# Side-chain swaps in a minibinder against Endonuclease III

The target was Endonuclease III from Deinococcaceae.

Target sequence: MARSPLPLSVQHPAPSSLPEISRRLAEQYLPLPPLPSVSREPLDGLIRTILSQQNVAPITRRQFEGLKAAYPRWEAALADGPDGIETTLRAAGGGLARVKAQAIWGTLNQLEEQRGELSLRDTRQLPDQAVRSLLEGLPGVGMKTASCVLLFDLARPAMPVDTHIDRISKRLELLPTQWNAVKVERWYDEVLPRQWQDRYTFHVSMIRHGQQTCRAQRPRCELCVLQDLCPSAGLVLEGSG

Starting binder sequence: MNLREVKEKYDLKYIEVDGYNIYSWPYKDPFGDKAIAIAEKDGKFYFFDRDSPPYEFEDEEEAIDYFEAVVEEYKKYR

The two are predicted to dock like this:
């Protein structure tokens, strides 16, 4: 059989404008990027990411704080079981309490069985792909969740793609509009510098751009720092006339 | 229309958090299980998009119009 298909970056090379796009977004939305830092406990970040499903930010925060108040150490949550975790989440008032409780308990149980401790901090010694495989092997943890934990909690150069990044990438015509989330993330993994700070800055600045300027509805193209590089801006600005 | 009517029209889930009165609309798209919300705090109105910082509106009707436009775009995922 033929070998794997060509890399996405060979089939669709990055436009020469991508470094300039990255630079402008960084200057506008994250001019003082942080240094890479591993979270005090990356397992907290993973659990927070599970809680974020079908939640907006204040609700995720309340559910997480509720768990930390009920379970000062995750060993207590594991011992209390999925029903106890569910009760705690329902008391905090978020959605999907049963599904999240099962995923959280299953994650804790699998980590205990595989590693003998409820922590992800000691994964700092493993290669990036080994850490990704560990995370993706946990219940309910797919590629995007693993990429978020890698980038935000483990200082690893992952490049998670969300709805904002997807929308902006396609409006800028950086990549084909028919590509799904997996292809978009894989392409960025191929074309962006592999340094954590470059990927963190691009990820955060793209999301801030999508929130503040290149919104899903009523994009503010008249304020867009990428206006002169964006094929879609002409249609929006002229069409409003 | 007001937030109470919007809650009923879209069967939104209500919760009070951090002084916000939040009316959330959960959905699932190819990128995962998500939510958007319209909210009120101290007489101001907000649109929340997942874990993102909110968009602030001074006017209830403007916030509702924006929320409805986003729901119309995203309802293909429900």
């Amino acid at each position: 059989m033929a070998r794997s298909p060509l890399p996405l970056s060979v089939q669709h090379p990055a436009p020469s404008s991508l470094p300039e796009i990255s630079r402008r977004l960084a200057e506008q939305y994250l001019p003082l990027p942080p240094l890479p830092s591993v979270s005090r406990e990356p397992l907290d970040g993973l659990i927070r990411t599970i809680l974020s499903q079908q939640n907006v930010a204040p609700i995720t925060r309340r559910q997480f704080e509720g768990l930390k108040a009920a379970y000062p150490r995750w060993e207590a949550a594991l011992a209390d079981g999925p029903d106890g975790i569910e009760t705690t989440l329902r008391a905090a008032g978020g959605g999907l309490a049963r599904v999240k409780a099962q995923a959280i308990w299953g994650t804790l149980n699998q980590l205990e069985e595989q590693r003998g401790e409820l922590s992800l901090r000691d994964t700092r010694q493993l290669p990036d792909q080994a850490v990704r495989s560990l995370l993706e092997g946990l219940p309910g943890v797919g590629m995007k969740t693993a990429s978020c934990v890698l980038l935000f909690d483990l200082a690893r150069p992952a490049m998670p793609v969300d709805t904002h990044i997807d929308r902006i990438s396609k409006r800028l015509e950086l990549l084909p509009t028919q590509w799904n989330a997996v292809k978009v993330e894989r392409w960025y993994d191929e074309v962006l510098p592999r340094q954590w700070q470059d990927r963190y800055t691009f990820h955060v600045s793209m999301i801030r751009h999508g929130q503040q300027t290149c919104r899903a509805q009523r994009p503010r193209c008249e304020l867009c720092v990428l206006q002169d590089l964006c094929p879609s801006a002409g249609l929006v600005l002229e069409g409003s006339g | 229309m007001n937030l109470r009517e919007v809650k009923e029209k879209y069967d939104l889930k209500y919760i009070e958090v951090d002084g916000y009165n939040i009316y959330s609309w959960p959905y699932k798209d190819p990128f995962g299980d998500k939510a958007i919300a319209i909210a009120e705090k101290d007489g101001k109105f907000y649109f929340f998009d997942r874990d993102s910082p909110p968009y602030e509106f001074e006017d209830e009707e403007e916030a509702i119009d924006y929320f409805e436009a986003v729901v119309e775009e995203y309802k293909k995922y429900r």

All structures and outcomes here were predicted by computation, and none was confirmed by experiment.

## Candidate 1: K34S/R50V

K34S/R50V lowered computed binding, so the starting design remained the current lead. Both binder side chains had sat near the like charge of target K144, but K34 had also hydrogen-bonded to target T163. Loop residue R50 had made a salt bridge to target D162, a hydrogen bond to H164 and a backbone bond to A57. The shorter replacements only grazed the target, and the lost bonds probably outweighed any relief from repulsion.

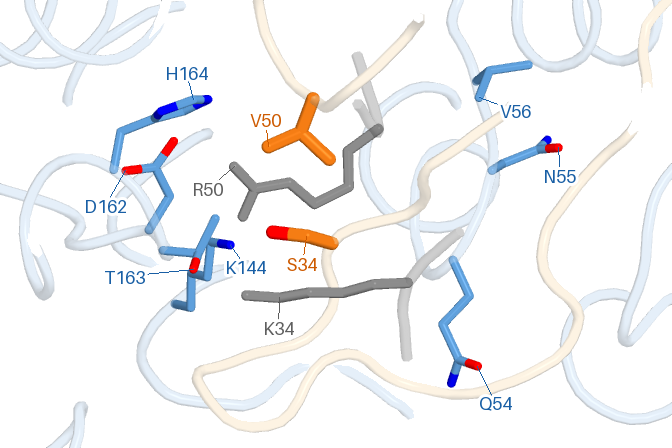
K34S/R50V, with old side chains gray, new ones orange and target residues, including K144, D162 and T163, blue. Each close-up shows one of several predicted models, with close polar atoms joined by dashes; only those that persist from model to model count as bonds in the text.

## Candidate 2: Y66A

With Y66A, the modelled interaction became far weaker, and the swap was dropped. From the binder's second helix, Y66 had rested against target R215 and Q217. The variant could not be placed reliably, which suggested that a methyl group was a poor substitute for the broad ring.

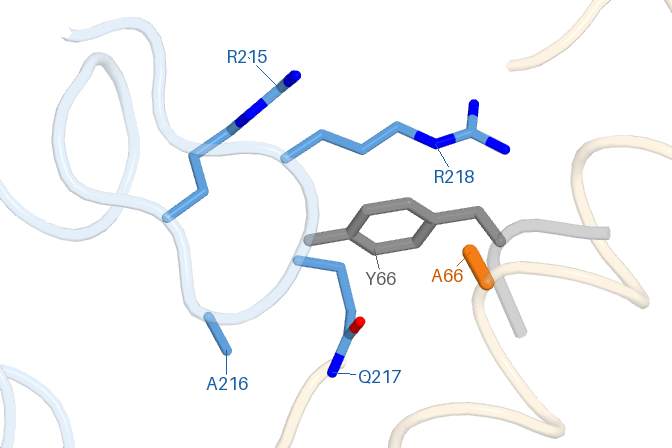
Y66A beside target R215, A216, Q217 and R218.

## Candidate 3: D18E

D18E raised computed binding and became the current lead. In this binder loop, aspartate had only brushed target P58 and R61. Glutamate lay against P58 and formed a salt bridge with R61, probably because its extra methylene brought the charge within reach. Elsewhere, binder E73 gained contact with target Q217, while binder I15 lost target G93.

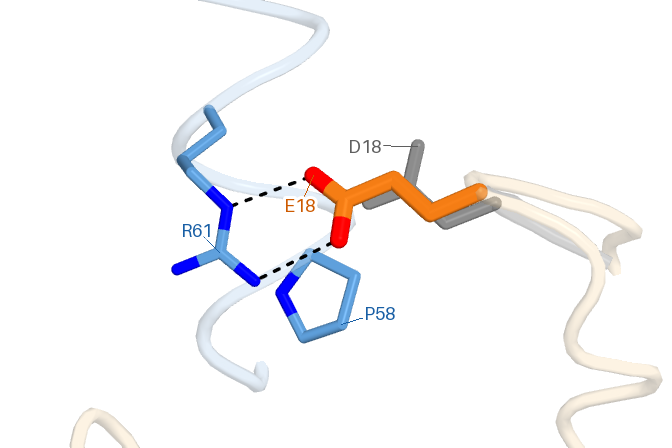
D18E with target P58 and R61.

## Candidate 4: D49E/A69Y

D49E/A69Y was far inferior by the score and was not kept. Binder D49, on the fourth strand, had hydrogen-bonded to target H164, and binder A69, on the second helix, had touched target Q217. No dependable complex emerged. A tyrosine may have been too bulky for the alanine's place, although neither swap was tested alone.

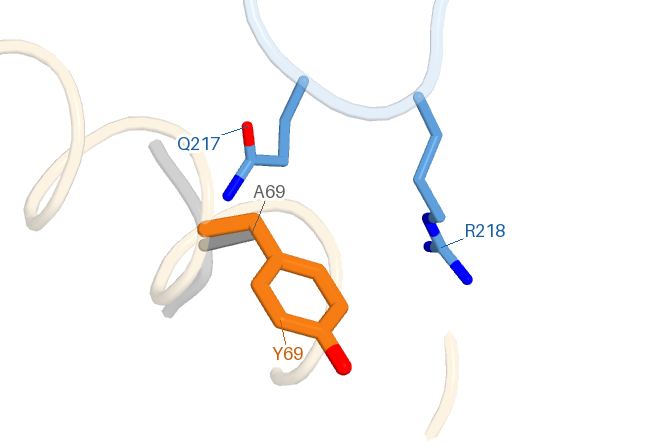
A69Y near target Q217 and R218.

## Candidate 5: E18A

Computed binding fell sharply with E18A, so the glutamate stayed. Alanine had neither the charge to pair with target R61 nor the long stem that had lain against target P58. Those losses were a plausible cause, but the variant's placement was too uncertain to show its contacts.

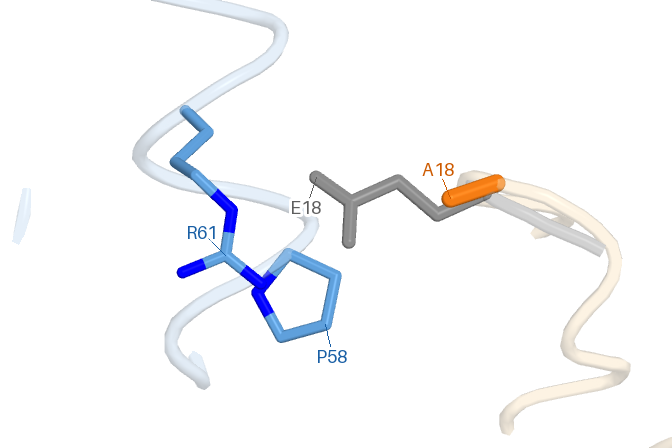
E18A laid onto the earlier design's pose, with target P58 and R61.

## Candidate 6: K13Y/E18Y

K13Y/E18Y made the modelled interaction much weaker, leaving the current lead unchanged. Binder K13, on the first strand, had made no consistent target contact, whereas binder E18 had paired with target R61. The new arrangement was unreliable. Together with E18A, this suggested that position 18 needed negative charge more than bulk, though K13Y could have contributed.

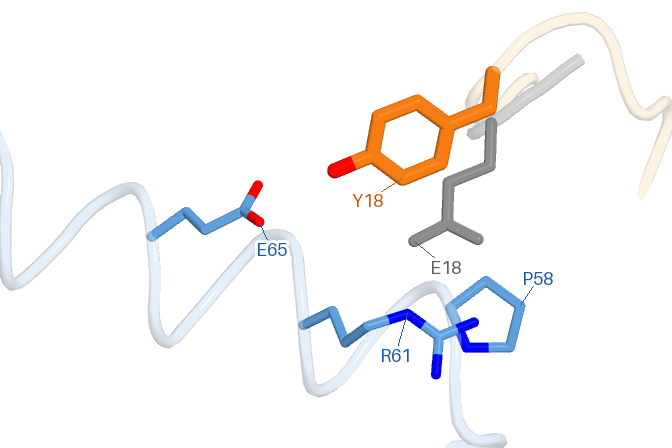
E18Y laid onto the earlier design's pose, near target P58, R61 and E65.

## Candidate 7: A35I/D51P

A35I/D51P sent computed binding far down and was discarded. Binder A35, on the third strand, had nestled against target Q54 and N55, while loop residue D51 had skimmed target S52, N55, A57 and T60. Crowding by isoleucine or backbone restriction by proline were both possible causes, but there was no trustworthy complex to distinguish them.

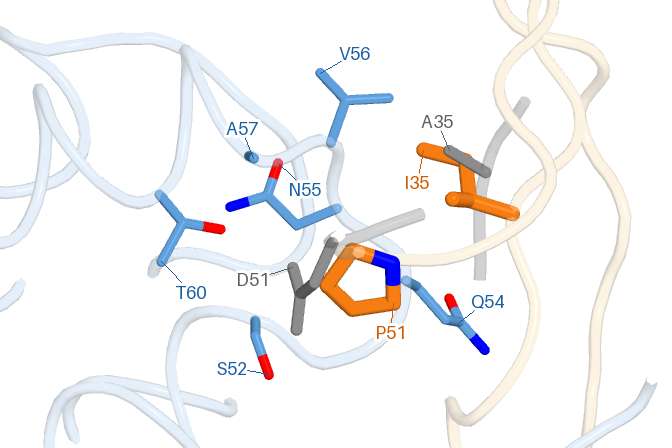
A35I/D51P among target S52, Q54, N55, A57 and T60.

## Candidate 8: I15D/D49E

The modelled interaction grew stronger with I15D/D49E, and both swaps joined the current lead. On the binder's first strand, I15 had leaned on target I59 and R62. Aspartate kept the I59 contact and added a salt bridge to R62. Binder E49 preserved the hydrogen bond to target H164 and also rested against that residue.

Elsewhere, binder Y55 and Y66 gained hydrogen bonds to target R215 and the Q211 backbone, respectively, while binder E16 and S52 lost theirs to target R62 and Q211. Neither swap could take sole credit, but the result pointed to A69Y as the likelier problem in candidate 4.

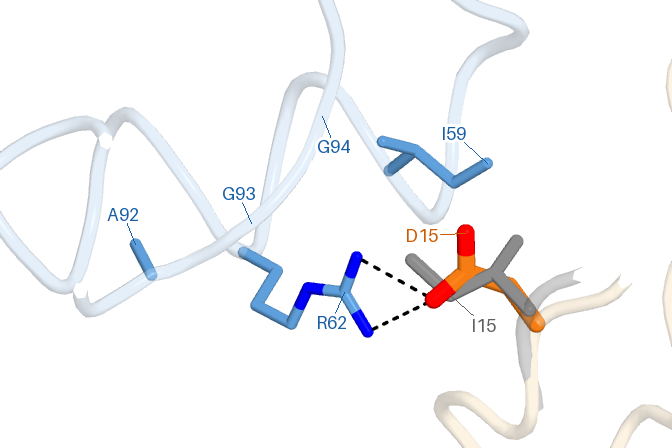
I15D beside target I59, R62 and G93.

## Candidate 9: F31Y

F31Y left computed binding about level, and the current lead kept phenylalanine. This binder loop residue had covered target V161, D162, T163, D166 and A181. Tyrosine gave up T163 and D166 but reached target K144, so the site appeared to tolerate a hydroxyl without rewarding it.

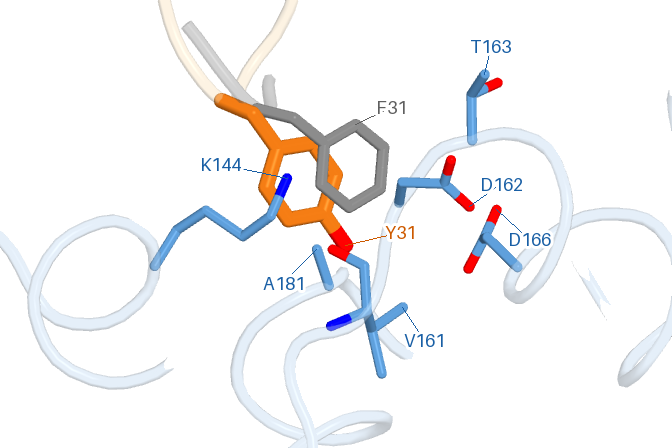
F31Y with target K144, V161, D162, T163, D166 and A181.

## Candidate 10: D33P/K34Q

By the score, D33P/K34Q was inferior, and it was set aside. On the binder's third strand, D33 had touched target Q53, Q54 and L96 and paired backbone to backbone with Q54. Proline retained only a backbone hydrogen bond to Q54. Glutamine removed the like charge near target K144 but made little contact. Binder F31 also lost target V161, D162 and T163, suggesting that the swaps had disturbed the adjoining loop.

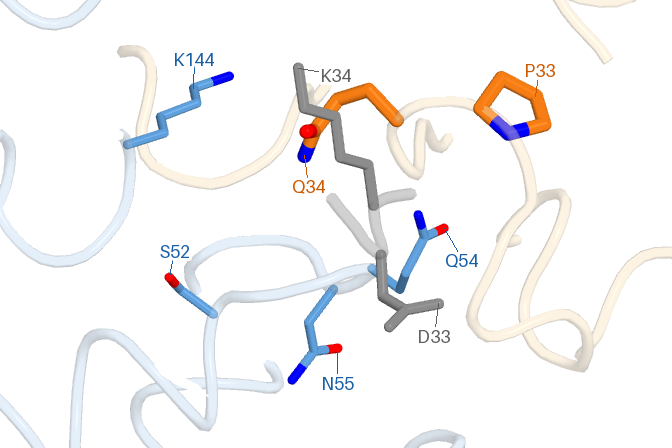
D33P/K34Q, with the old binder laid onto the new pose, near target Q54, N55 and K144.

## Candidate 11: D15M/E73N

D15M/E73N greatly weakened the modelled interaction and was not carried forward. Binder M15 touched target I59, R62 and G93 but could not form the salt bridge. On the binder's second helix, the shorter N73 still met target Q217 but lost the hydrogen bond to it and the contact with target A216. The binder shifted, and its F31 left target V161, D162 and T163. Either lost acid might have helped hold the earlier orientation.

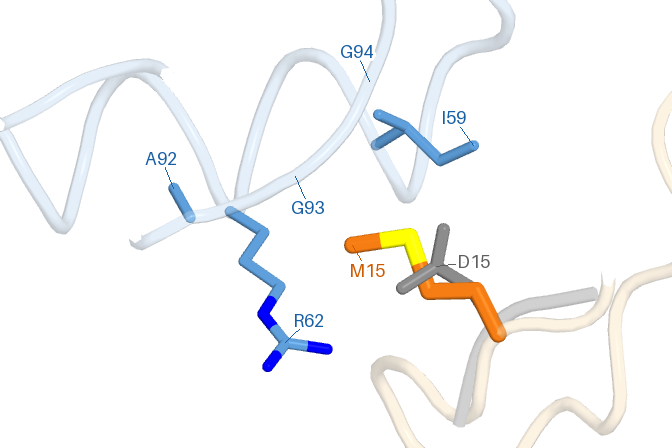
D15M beside target I59, R62 and G93.

## Candidate 12: R50N/Y55L

R50N/Y55L was superior by the score and became the current lead. Binder N50 kept the backbone bond to target A57, which valine had lost in candidate 1, while removing a positive charge near target K144. On the fifth strand, binder L55 gave up tyrosine's hydrogen bond to target R215 and only grazed Q211 and Q212. Binder E16 regained its backbone bond to target R62. Less repulsion with intact backbone pairing was a reasonable explanation, though the two swaps were not separated.

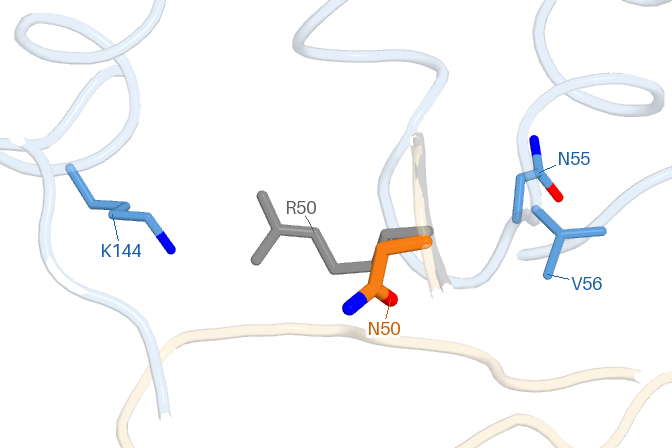
R50N near target N55, V56 and K144.

## Candidate 13: V17L/F48H

Computed binding dropped steeply with V17L/F48H, and the current lead stood. Both binder strand positions kept their partners: target P58 and R62 for residue 17, and target V56 and P58 for residue 48. However, binder D15 lost its salt bridge to target R62, E18 its contact with target P58, and E49 its hydrogen bond to target Q211. The larger leucine or the more polar histidine may have unsettled these neighbors.

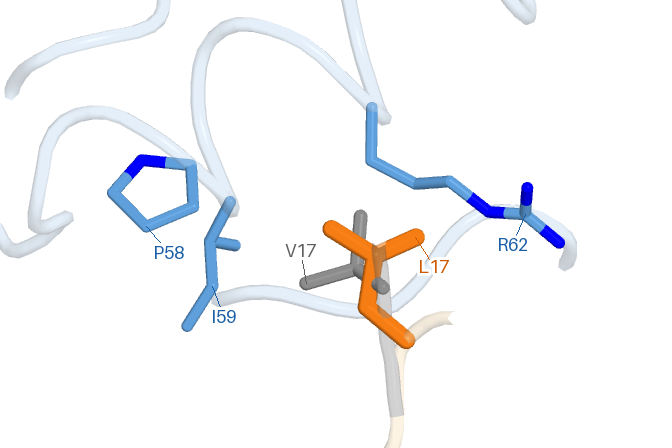
V17L with target P58, I59 and R62.

## Candidate 14: I36P

I36P proved far inferior by the score and was dropped. Binder I36 had scarcely reached target V56, so its own contact explained little. With proline, binder P26 lost target Q54, and binder D33 no longer lay against target Q53 and Q54, though it gained a salt bridge to K144. Proline lacks a backbone NH and probably distorted the third strand.

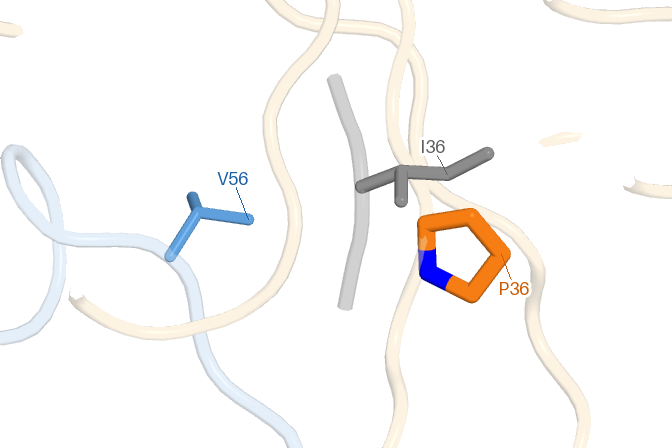
I36P beside target V56.

## Candidate 15: F48M/Y74E

The modelled interaction was much weaker with F48M/Y74E, and neither swap was kept. Binder F48 had lain against target V56 and P58, while Y74, on the binder's second helix, had lightly touched target T163 and H164. The variant's position could not be resolved. Losing either ring might have cost packing, at the interface or within the binder.

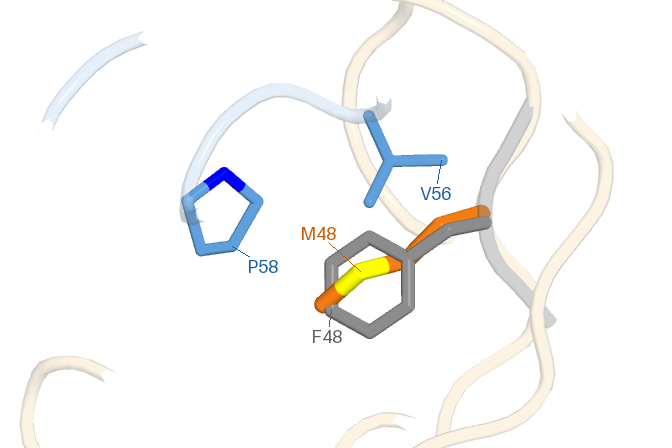
F48M with target V56 and P58.

## The resulting design

The best design came from candidate 12 and carried I15D/D18E/D49E/R50N/Y55L. Its computed binding was far above that of the starting design, and its interface was confidently predicted.

Final binder sequence: MNLREVKEKYDLKYDEVEGYNIYSWPYKDPFGDKAIAIAEKDGKFYFFENDSPPLEFEDEEEAIDYFEAVVEEYKKYR

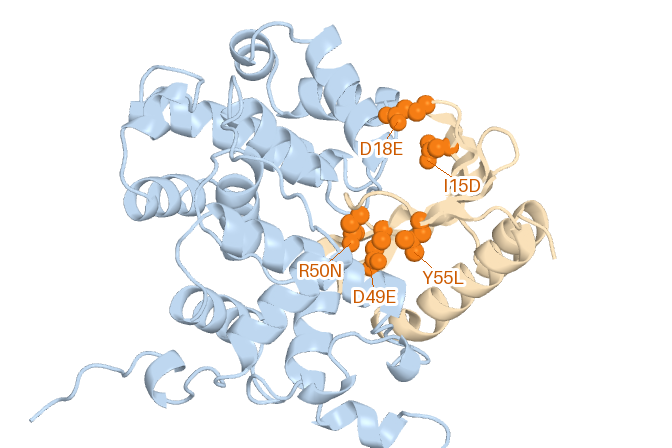
The whole final complex, with the target pale blue, the binder pale orange and side chains that differ from the start as orange spheres.

## What the predictions favored

The predictions favored binder acids facing the target's arginines: aspartate at 15 for R62 and, most clearly, the longer glutamate at 18 for R61. Nearby, binder V17 and F48 gave nonpolar cover to target P58, and the small A35 fitted against target Q54 and N55. Backbone bonds joined binder D33 to target Q54 and binder 50 to target A57, with neutral asparagine at 50 in the preferred design.

Aromatic side chains suited binder 66, against target R215, and binder 31, where phenylalanine and tyrosine fared alike near target V161 and D162. Binder glutamates at 49 and 73 supplied hydrogen bonds to target H164 and Q217, respectively.

The clearest changes to avoid in the binder were alanine at 18 or 66 and proline at 36. On the less certain evidence of paired swaps, the predictions also disfavored added bulk at 17, 35 or 69, proline at 33 or 51, and replacement of F48.